# Fitting a minibinder to a YCII-related protein from Rhodotorula

An arginine stood out on a helix of the target, a YCII-related domain-containing protein from Rhodotorula. Its long, positively charged side chain lay beside a flat patch of alanines edged by larger hydrophobic residues, and a 66-residue minibinder was modelled against this surface.

Target sequence: MSGPAHSAPAPYGPNVWDVPLPKPADEMKVFHGVLPDFKEGSKRMECRAAHIVYAKVAFQRGWIISGGAIFADEDSTEMVGSWILLRAESLKQARSLLEQDVYTTGGAWDPSQFELRPIAIAPLAQEGDGGSFAAYLESAKK

Starting binder sequence: MPRRVVQELRFEVDGLRYVARLYDDGEAVIRSADGRYELELKFFPGDTVSEKEMYNAVKAERSLRR

The two are predicted to dock like this:
């Protein structure tokens, strides 16, 4: 038995992030997103681990620069959405990619509430690991 | 101090058995019982996980590799 493997059914569809960037990363536009969960019935917890699986590809290929959870308030660890920095060719493409993300197709994010804006990331904020942050703090004293 | 296992979950995906271990630093390692599969995931420190989401992660990752 030697036929080519067909795409096995993924529980959340094909990985939208599993394509190369269309341009070098430093030539891509950058967008900031606030991506709220559904206020009731959000499936964030059910699809979170699968989202991480798919999103690793997005980070590896350079689509996603950074992201994380939004908490309900400063004293809570209840997650109510996500924030994200991503590369795309346009605001329309950024929205389309996010609408196909596991969190959207899995019912975590409410795409009617997406807030997306084109942005620039300050060059100082792009410096490396914890040592880079320490250097930033020292430079801010000058 | 060595990181500490805070959850250990056992589940099946498509007839294969898996064990997921979540550590207190938020790292998780999922291994198949036959030793042929390993998936590493990172959660926030202090998170808890469920069997359903571990099932979904393995199902998703293995489906994409086929």
């Amino acid at each position: 038995m030697s036929g080519p493997a067909h795409s096995a059914p993924a529980p959340y569809g094909p990985n939208v992030w599993d394509v190369p960037l269309p341009k070098p990363a430093d030539e891509m536009k950058v967008f900031h997103g606030v991506l709220p969960d559904f206020k009731e019935g959000s499936k964030r917890m059910e699809c979170r681990a699968a989202h991480i699986v798919y999103a690793k590809v997005a980070f590896q290929r350079g689509w996603i620069i950074s992201g994380g959870a939004i908490f309900a308030d400063e004293d809570s660890t209840e997650m109510v959405g996500s924030w994200i920095l991503l590369r795309a060719e346009s605001l329309k493409q950024a929205r389309s990619l996010l609408e196909q993300d596991v969190y959207t197709t899995g019912g975590a994010w409410d795409p009617s509430q997406f807030e997306l804006r084109p942005i620039a990331i300050a060059p100082l904020a792009q410096e490396g690991d914890g040592g880079s942050f320490a250097a930033y703090l020292e430079s801010a004293k000058k | 101090m060595p990181r500490r296992v805070v959850q250990e979950l056992r589940f099946e995906v498509d007839g294969l058995r898996y064990v997921a271990r979540l550590y207190d630093d938020g790292e998780a390692v999922i291994r198949s019982a036959d030793g042929r599969y390993e998936l590493e995931l990172k959660f926030f420190p202090g998170d808890t996980v469920s069997e359903k989401e571990m099932y979904n992660a393995v199902k998703a990752e293995r489906s994409l590799r086929r």

Every structure here, and every gain, loss or tie, was computed rather than measured.

The arginine, target R48, began in salt bridges with binder D47 and E53. The binder's fourth strand ran past target I52, V53 and K56, the following loop reached target A69 and M79, and its helix covered target A49 and A50. Each variant below carried one or more swaps on the running best, which at first was the starting design.

## D47Q

Introducing D47Q into the binder sharply lowered its predicted affinity. The loop aspartate had paired with target R48, and with neutral glutamine the binder could not be placed reliably. The starting design may have depended on that charge pair.

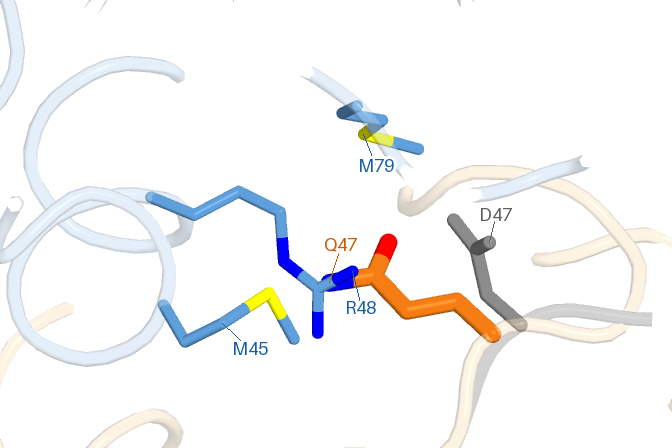
D47Q laid onto the earlier pose, with the old side chain gray, the new one orange and target M45, R48 and M79 blue. These views use one predicted model apiece and draw its polar contacts as dashes; the text follows the consensus of the predictions, so the two can differ.

## L41R

The L41R variant, set against the running best, was predicted to be a much weaker binder. Leucine on the fourth strand had rested against target I52, and no convincing complex formed with arginine. A positive charge probably suited this greasy patch poorly, especially near target K56.

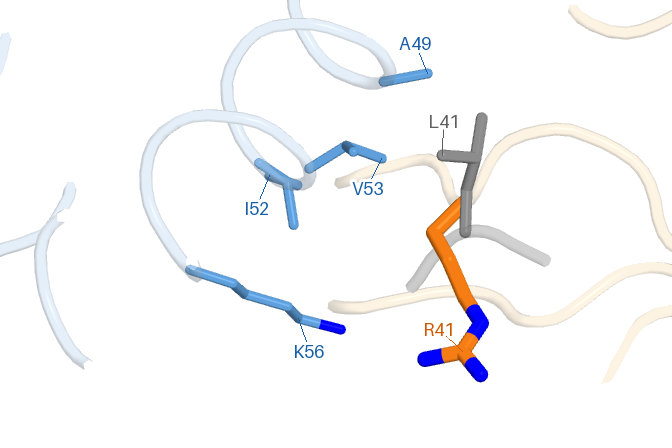
L41R beside target A49, I52, V53 and K56.

## K42M/F43Q

In terms of predicted binding, K42M/F43Q was a step backward. Binder K42 had only grazed target I52, whereas F43 in the loop had covered target R48, A49 and I52. The variant's placement was uncertain. Losing nonpolar packing at position 43 seemed the likelier cause, though neither swap was isolated.

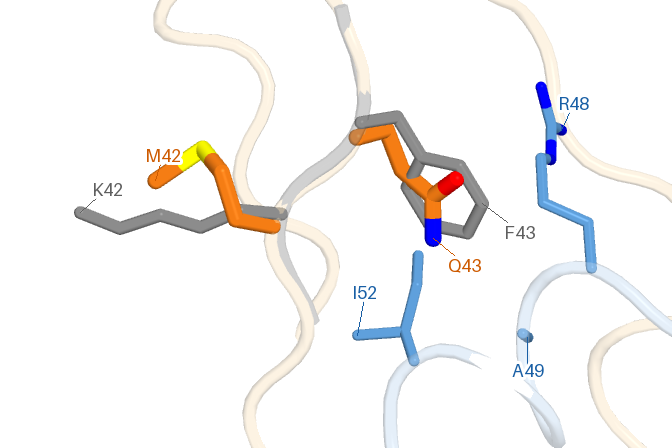
K42M and F43Q near target R48, A49 and I52.

## E40Y/L41F/F44I

Given E40Y/L41F/F44I, the binder was expected to bind far worse. Its E40 backbone had hydrogen-bonded to target K56, L41 had met target I52, and F44 had lain on target A69 and M79. No dependable arrangement remained. Positions 41 and 44 stayed hydrophobic, so shape may have mattered.

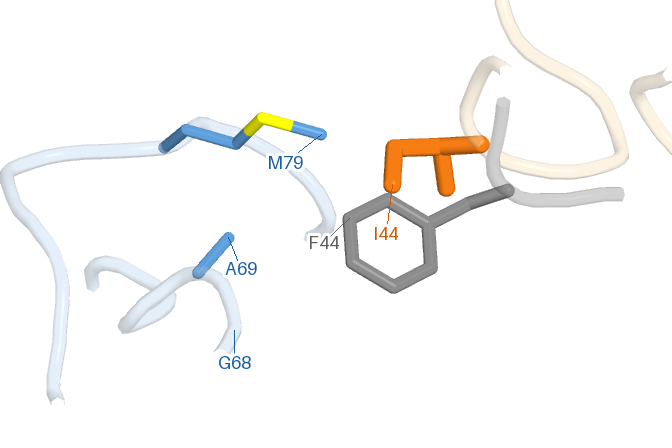
F44I superimposed on the earlier pose, with target G68, A69 and M79.

## L41W/E53L/S63L

The binder with L41W/E53L/S63L fell far short of the running best in the prediction. Binder L41 had touched target I52, S63 had touched target A10, and E53 on the helix had paired with target R48. Leucine could not supply that salt bridge, one possible reason the variant found no clear seat.

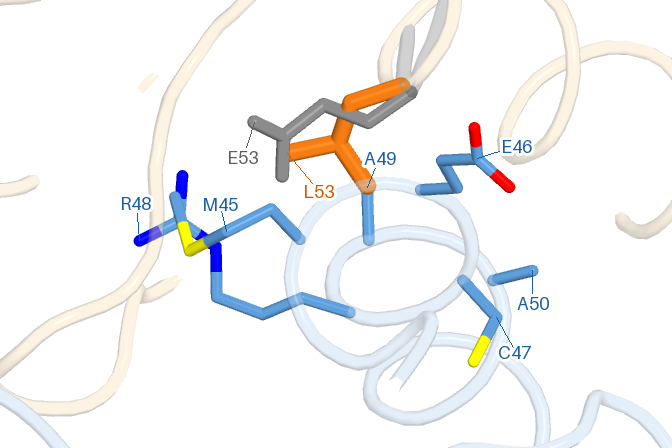
E53L laid onto the earlier pose, with target E46, R48 and A49.

## L41V/E53K/A60R

For L41V/E53K/A60R, expected binding was much weaker than the running best's. The swaps shortened the side chain on target I52, reversed the charge facing target R48, and put arginine where alanine had fitted against target A50 and Y54. Repulsion and crowding could both explain the absence of a reliable complex.

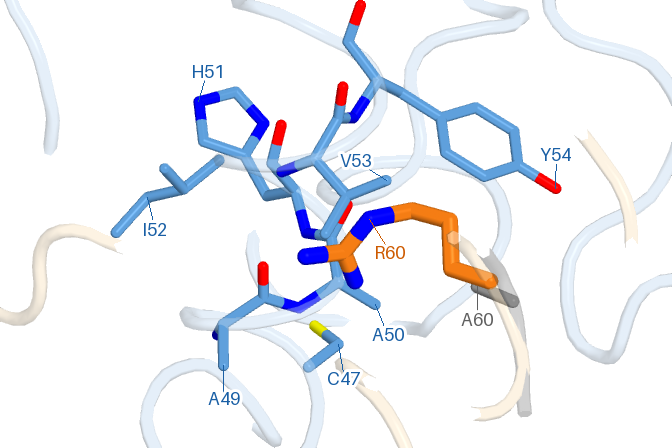
A60R laid onto the earlier pose, with target A50, V53 and Y54.

## A28L

Introducing A28L raised the binder's predicted affinity. Neither side chain at this third-strand position made lasting contact with the target. Elsewhere, binder L41 gained packing on target V53, while binder E53 gained packing on target R48 and a hydrogen bond to the target A49 backbone. The larger leucine may have worked indirectly, adjusting how the binder's sheet supported its helix. A28L was carried forward.

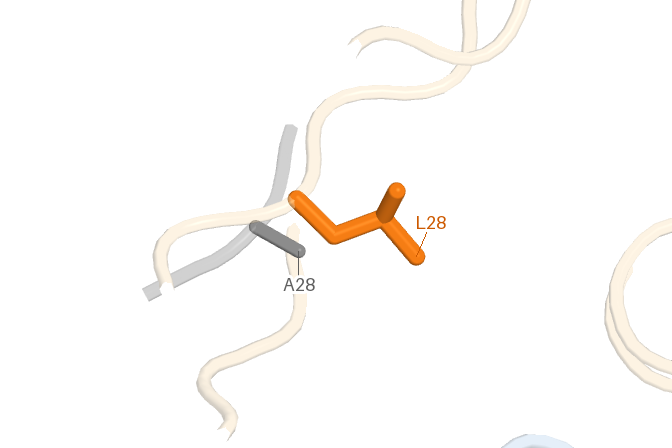
A28L, with no target residue near enough to draw.

## K52Y/K59R

Set against the new running best, K52Y/K59R was a far weaker binder in the model. On the binder's helix, K52 had formed a salt bridge with target E46, and K59 had reached target A8, A10 and P11. Perhaps the bulkier replacements fitted poorly, but without a trustworthy complex the cause stayed open.

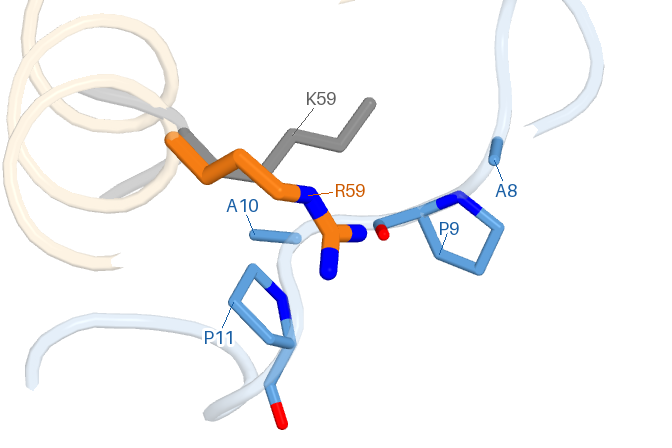
K59R superimposed on the earlier pose, with target A8, P9, A10 and P11.

## E53Y/K59V/S63Y

In terms of computed binding, E53Y/K59V/S63Y was a long step backward. Binder E53 had held target R48, K59 had met the target loop around P11, and S63 had hydrogen-bonded to target Y54. The variant had no settled position, plausibly in part because tyrosine lacked glutamate's charge.

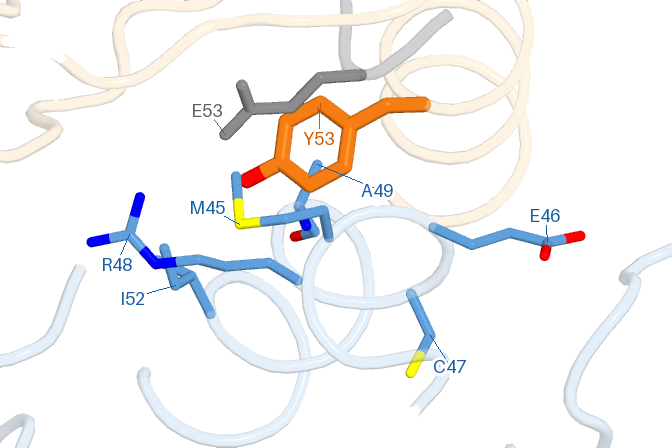
E53Y near target M45, E46, R48 and A49.

## Y55F/A60M

Given Y55F/A60M, the binder was predicted to bind much worse. Binder Y55 had made no consistent contact, while A60 had nestled against target A50 and Y54. No credible complex emerged. Methionine may have been too long for that gap, although tyrosine's lost hydroxyl could also have mattered.

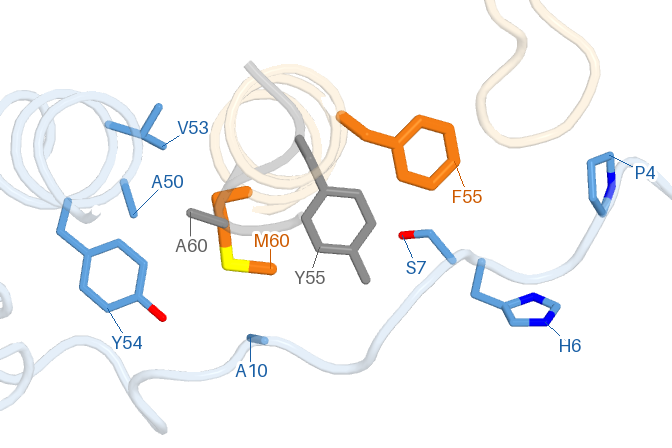
A60M and Y55F, with target residues including A10, A50, V53 and Y54.

## D47Q on the A28L background

The binder with D47Q, now alongside A28L, was predicted to underperform the running best. This time the complex held, with a hydrogen bond to target R48 replacing the salt bridge. A neutral amide generally attracts arginine less than a carboxylate does. The milder setback suggested that A28L cushioned the loss.

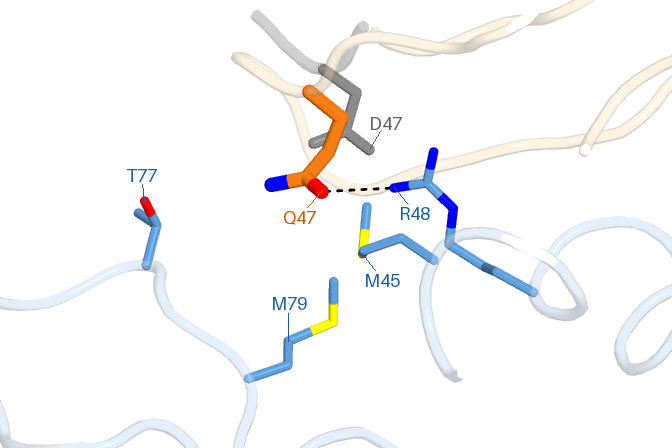
D47Q among target M45, R48, T77 and M79.

## M54E/K59Y/L64Q

For M54E/K59Y/L64Q, expected binding was far weaker than the running best's. Binder M54 had brushed target A49, K59 had lain along target A10 and P11, and L64 had leaned on target N15 and Y54. The variant could not be positioned with confidence. Making hydrophobic helix residues polar may have disturbed the fold, the interface or both.

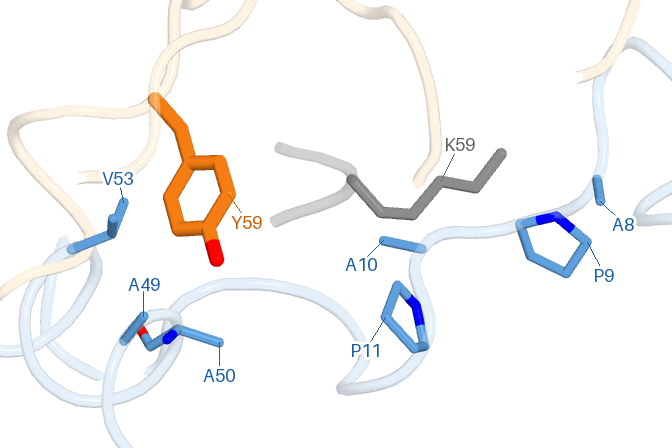
K59Y laid onto the earlier pose, with target residues including A8, A10 and P11.

## F43I/D47Q/E61D

Introducing F43I/D47Q/E61D raised predicted affinity. Binder I43 kept phenylalanine's packing on target R48 but gave up target A49 and I52. Binder Q47 traded the salt bridge to R48 for a hydrogen bond, and the shorter D61 still touched target V53. Meanwhile, binder F44 recovered packing on target A69, and binder E53 added target M45.

D47Q alone had been unfavorable, so its companions presumably offset or removed its cost, perhaps by letting the loop settle differently. All three swaps were carried forward.

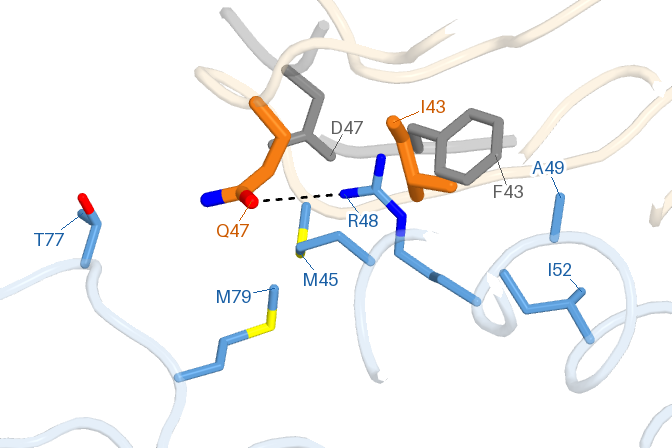
F43I and D47Q near target M45, R48, A49, I52 and M79.

## V13G/E53D/A60L

Set against this running best, V13G/E53D/A60L was computed to be a much weaker binder. Binder E53 had reached target M45, E46, R48 and A49, and A60 had sat against target A50 and Y54. The variant lacked a reliable placement. Aspartate may have been too short, or leucine too large, and glycine could have loosened the first strand, where V13 had no regular target contact.

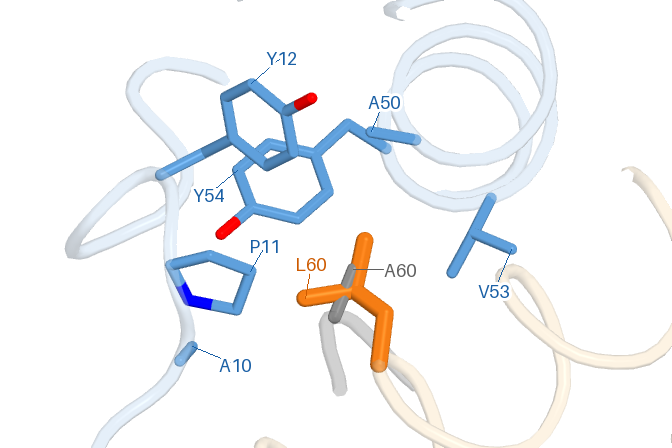
A60L with target residues including Y12, A50, V53 and Y54.

## E53V/A60S

In terms of predicted binding, E53V/A60S was a large step backward. The binder adopted a different pose: position 53 left target R48 and its neighbors for target Y54, while position 60 left target A50 and Y54 to hydrogen-bond with target K56. These new contacts apparently could not replace the network around the glutamate.

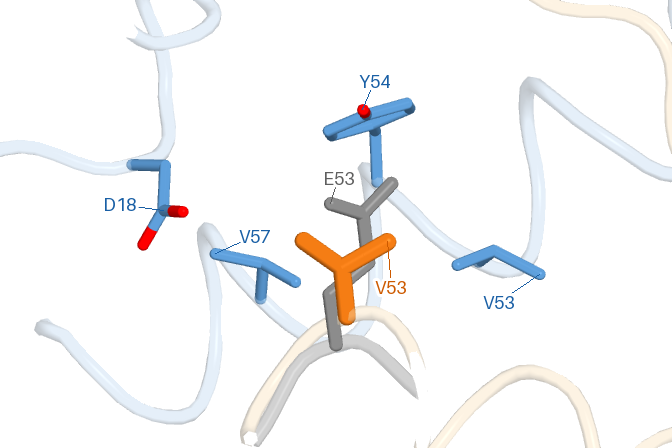
E53V with the old binder laid onto the new pose, near target D18, V53, Y54 and V57.

## E40W/A57S

Given E40W/A57S, the binder was expected to bind worse. Tryptophan kept the backbone hydrogen bond to target K56, and serine still met target A49. Binder L41 picked up target I52, but binder A60 lost target A50. A hydroxyl on this nonpolar patch may have nudged the helix, though the swaps were not separated.

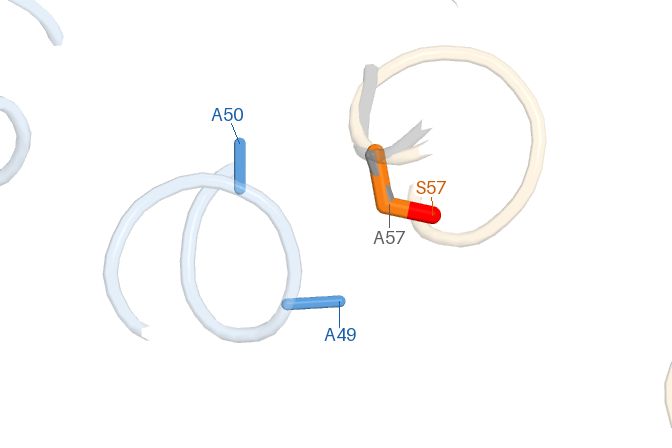
A57S beside target A49 and A50.

## K59V

The binder with K59V roughly matched the running best in predicted binding. Valine rested on target P11 as lysine had, suggesting that nonpolar contact sufficed and the charge added little. The swap was not kept.

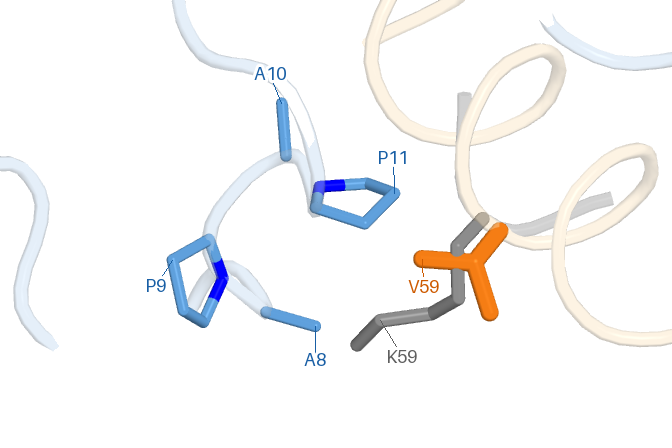
K59V beside target A8, P9, A10 and P11.

## F44M/E53F/K59R

For F44M/E53F/K59R, expected binding was much weaker than the running best's. Binder F44 had covered target A69 and M79, E53 had gripped target R48, and K59 had touched target P11. No well-defined complex remained. Losing the glutamate was again a likely contributor, since phenylalanine could form neither its salt bridge nor its side-chain hydrogen bond.

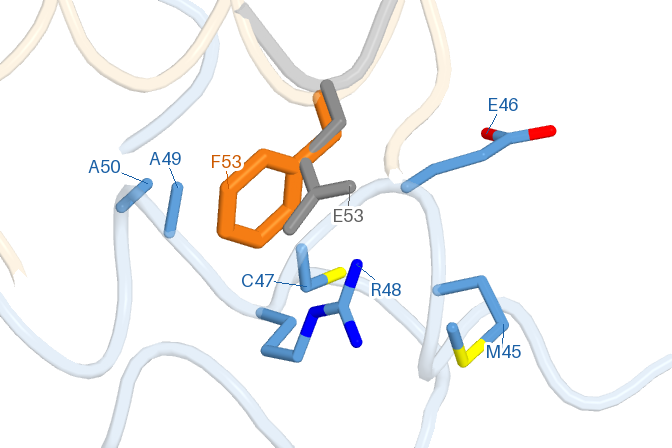
E53F superimposed on the earlier pose, with target M45, E46, R48 and A49.

## V19T/K52I

Introducing V19T/K52I raised the binder's predicted affinity. Binder I52 lost lysine's salt bridge with target E46 but still packed against it, while position 19, on the second strand, made no sustained target contact before or after. Binder Y55 gained packing on target Y12, K59 shifted from target P11 to Y12, and A60 added target V53. A closer helix fit may have outweighed the lost charge pair, though neither swap could be credited alone. Both were kept.

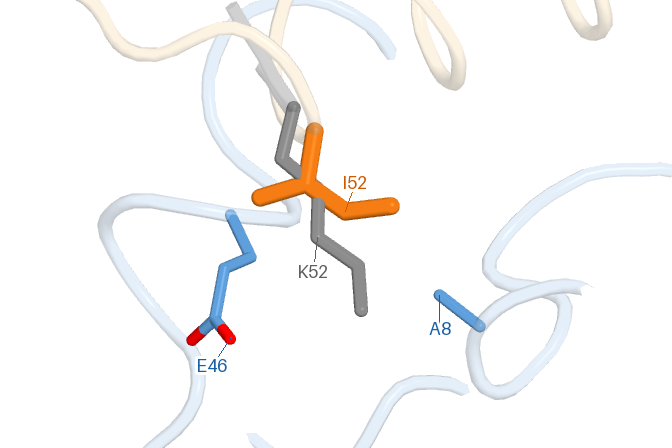
K52I with target A8 and E46.

## The resulting design

The best design overall carried V19T/A28L/F43I/D47Q/K52I/E61D. It was predicted to bind far better than the start, with a confidently modelled interface.

Final binder sequence: MPRRVVQELRFEVDGLRYTARLYDDGELVIRSADGRYELELKIFPGQTVSEIEMYNAVKADRSLRR

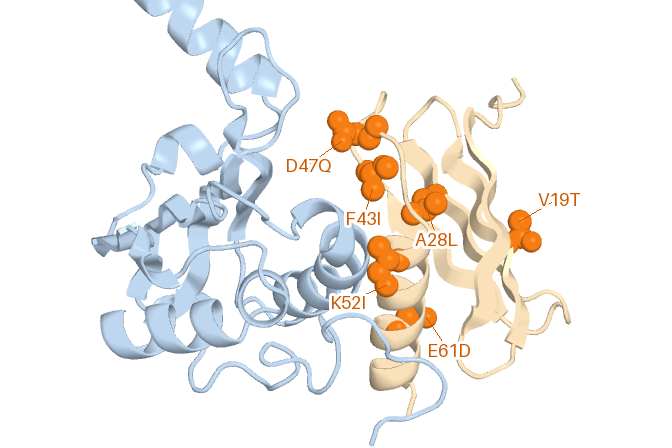
The final complex, with the target pale blue, the binder pale orange and side chains that differ from the start as orange spheres.

## What this target wants from a binder

The predictions favored surrounding target R48: binder E53 supplied a salt bridge, Q47 and the T48 backbone supplied hydrogen bonds, and I43 added nonpolar packing. Every variant replacing E53, even with aspartate, fared far worse, although each carried other swaps. Glutamine at 47 was favored only together with F43I/E61D.

Over target A49 and A50, the favored designs kept small alanines at binder positions 57 and 60. Hydrophobic side chains flanked them, with binder L39 and L41 on target V53, F44 on target A69 and M79, and L64 on target Y54 and V57. Binder N56 and S63 added hydrogen bonds along the helix. There was latitude at binder position 59, which accepted valine, and at 52, which accepted isoleucine alongside V19T, while leucine at 28 helped from outside the interface.

The predictions argued against arginine at binder position 41 and, from combined swaps only, against removing E53, making 43 or 64 polar, or putting larger or polar side chains at 57 and 60.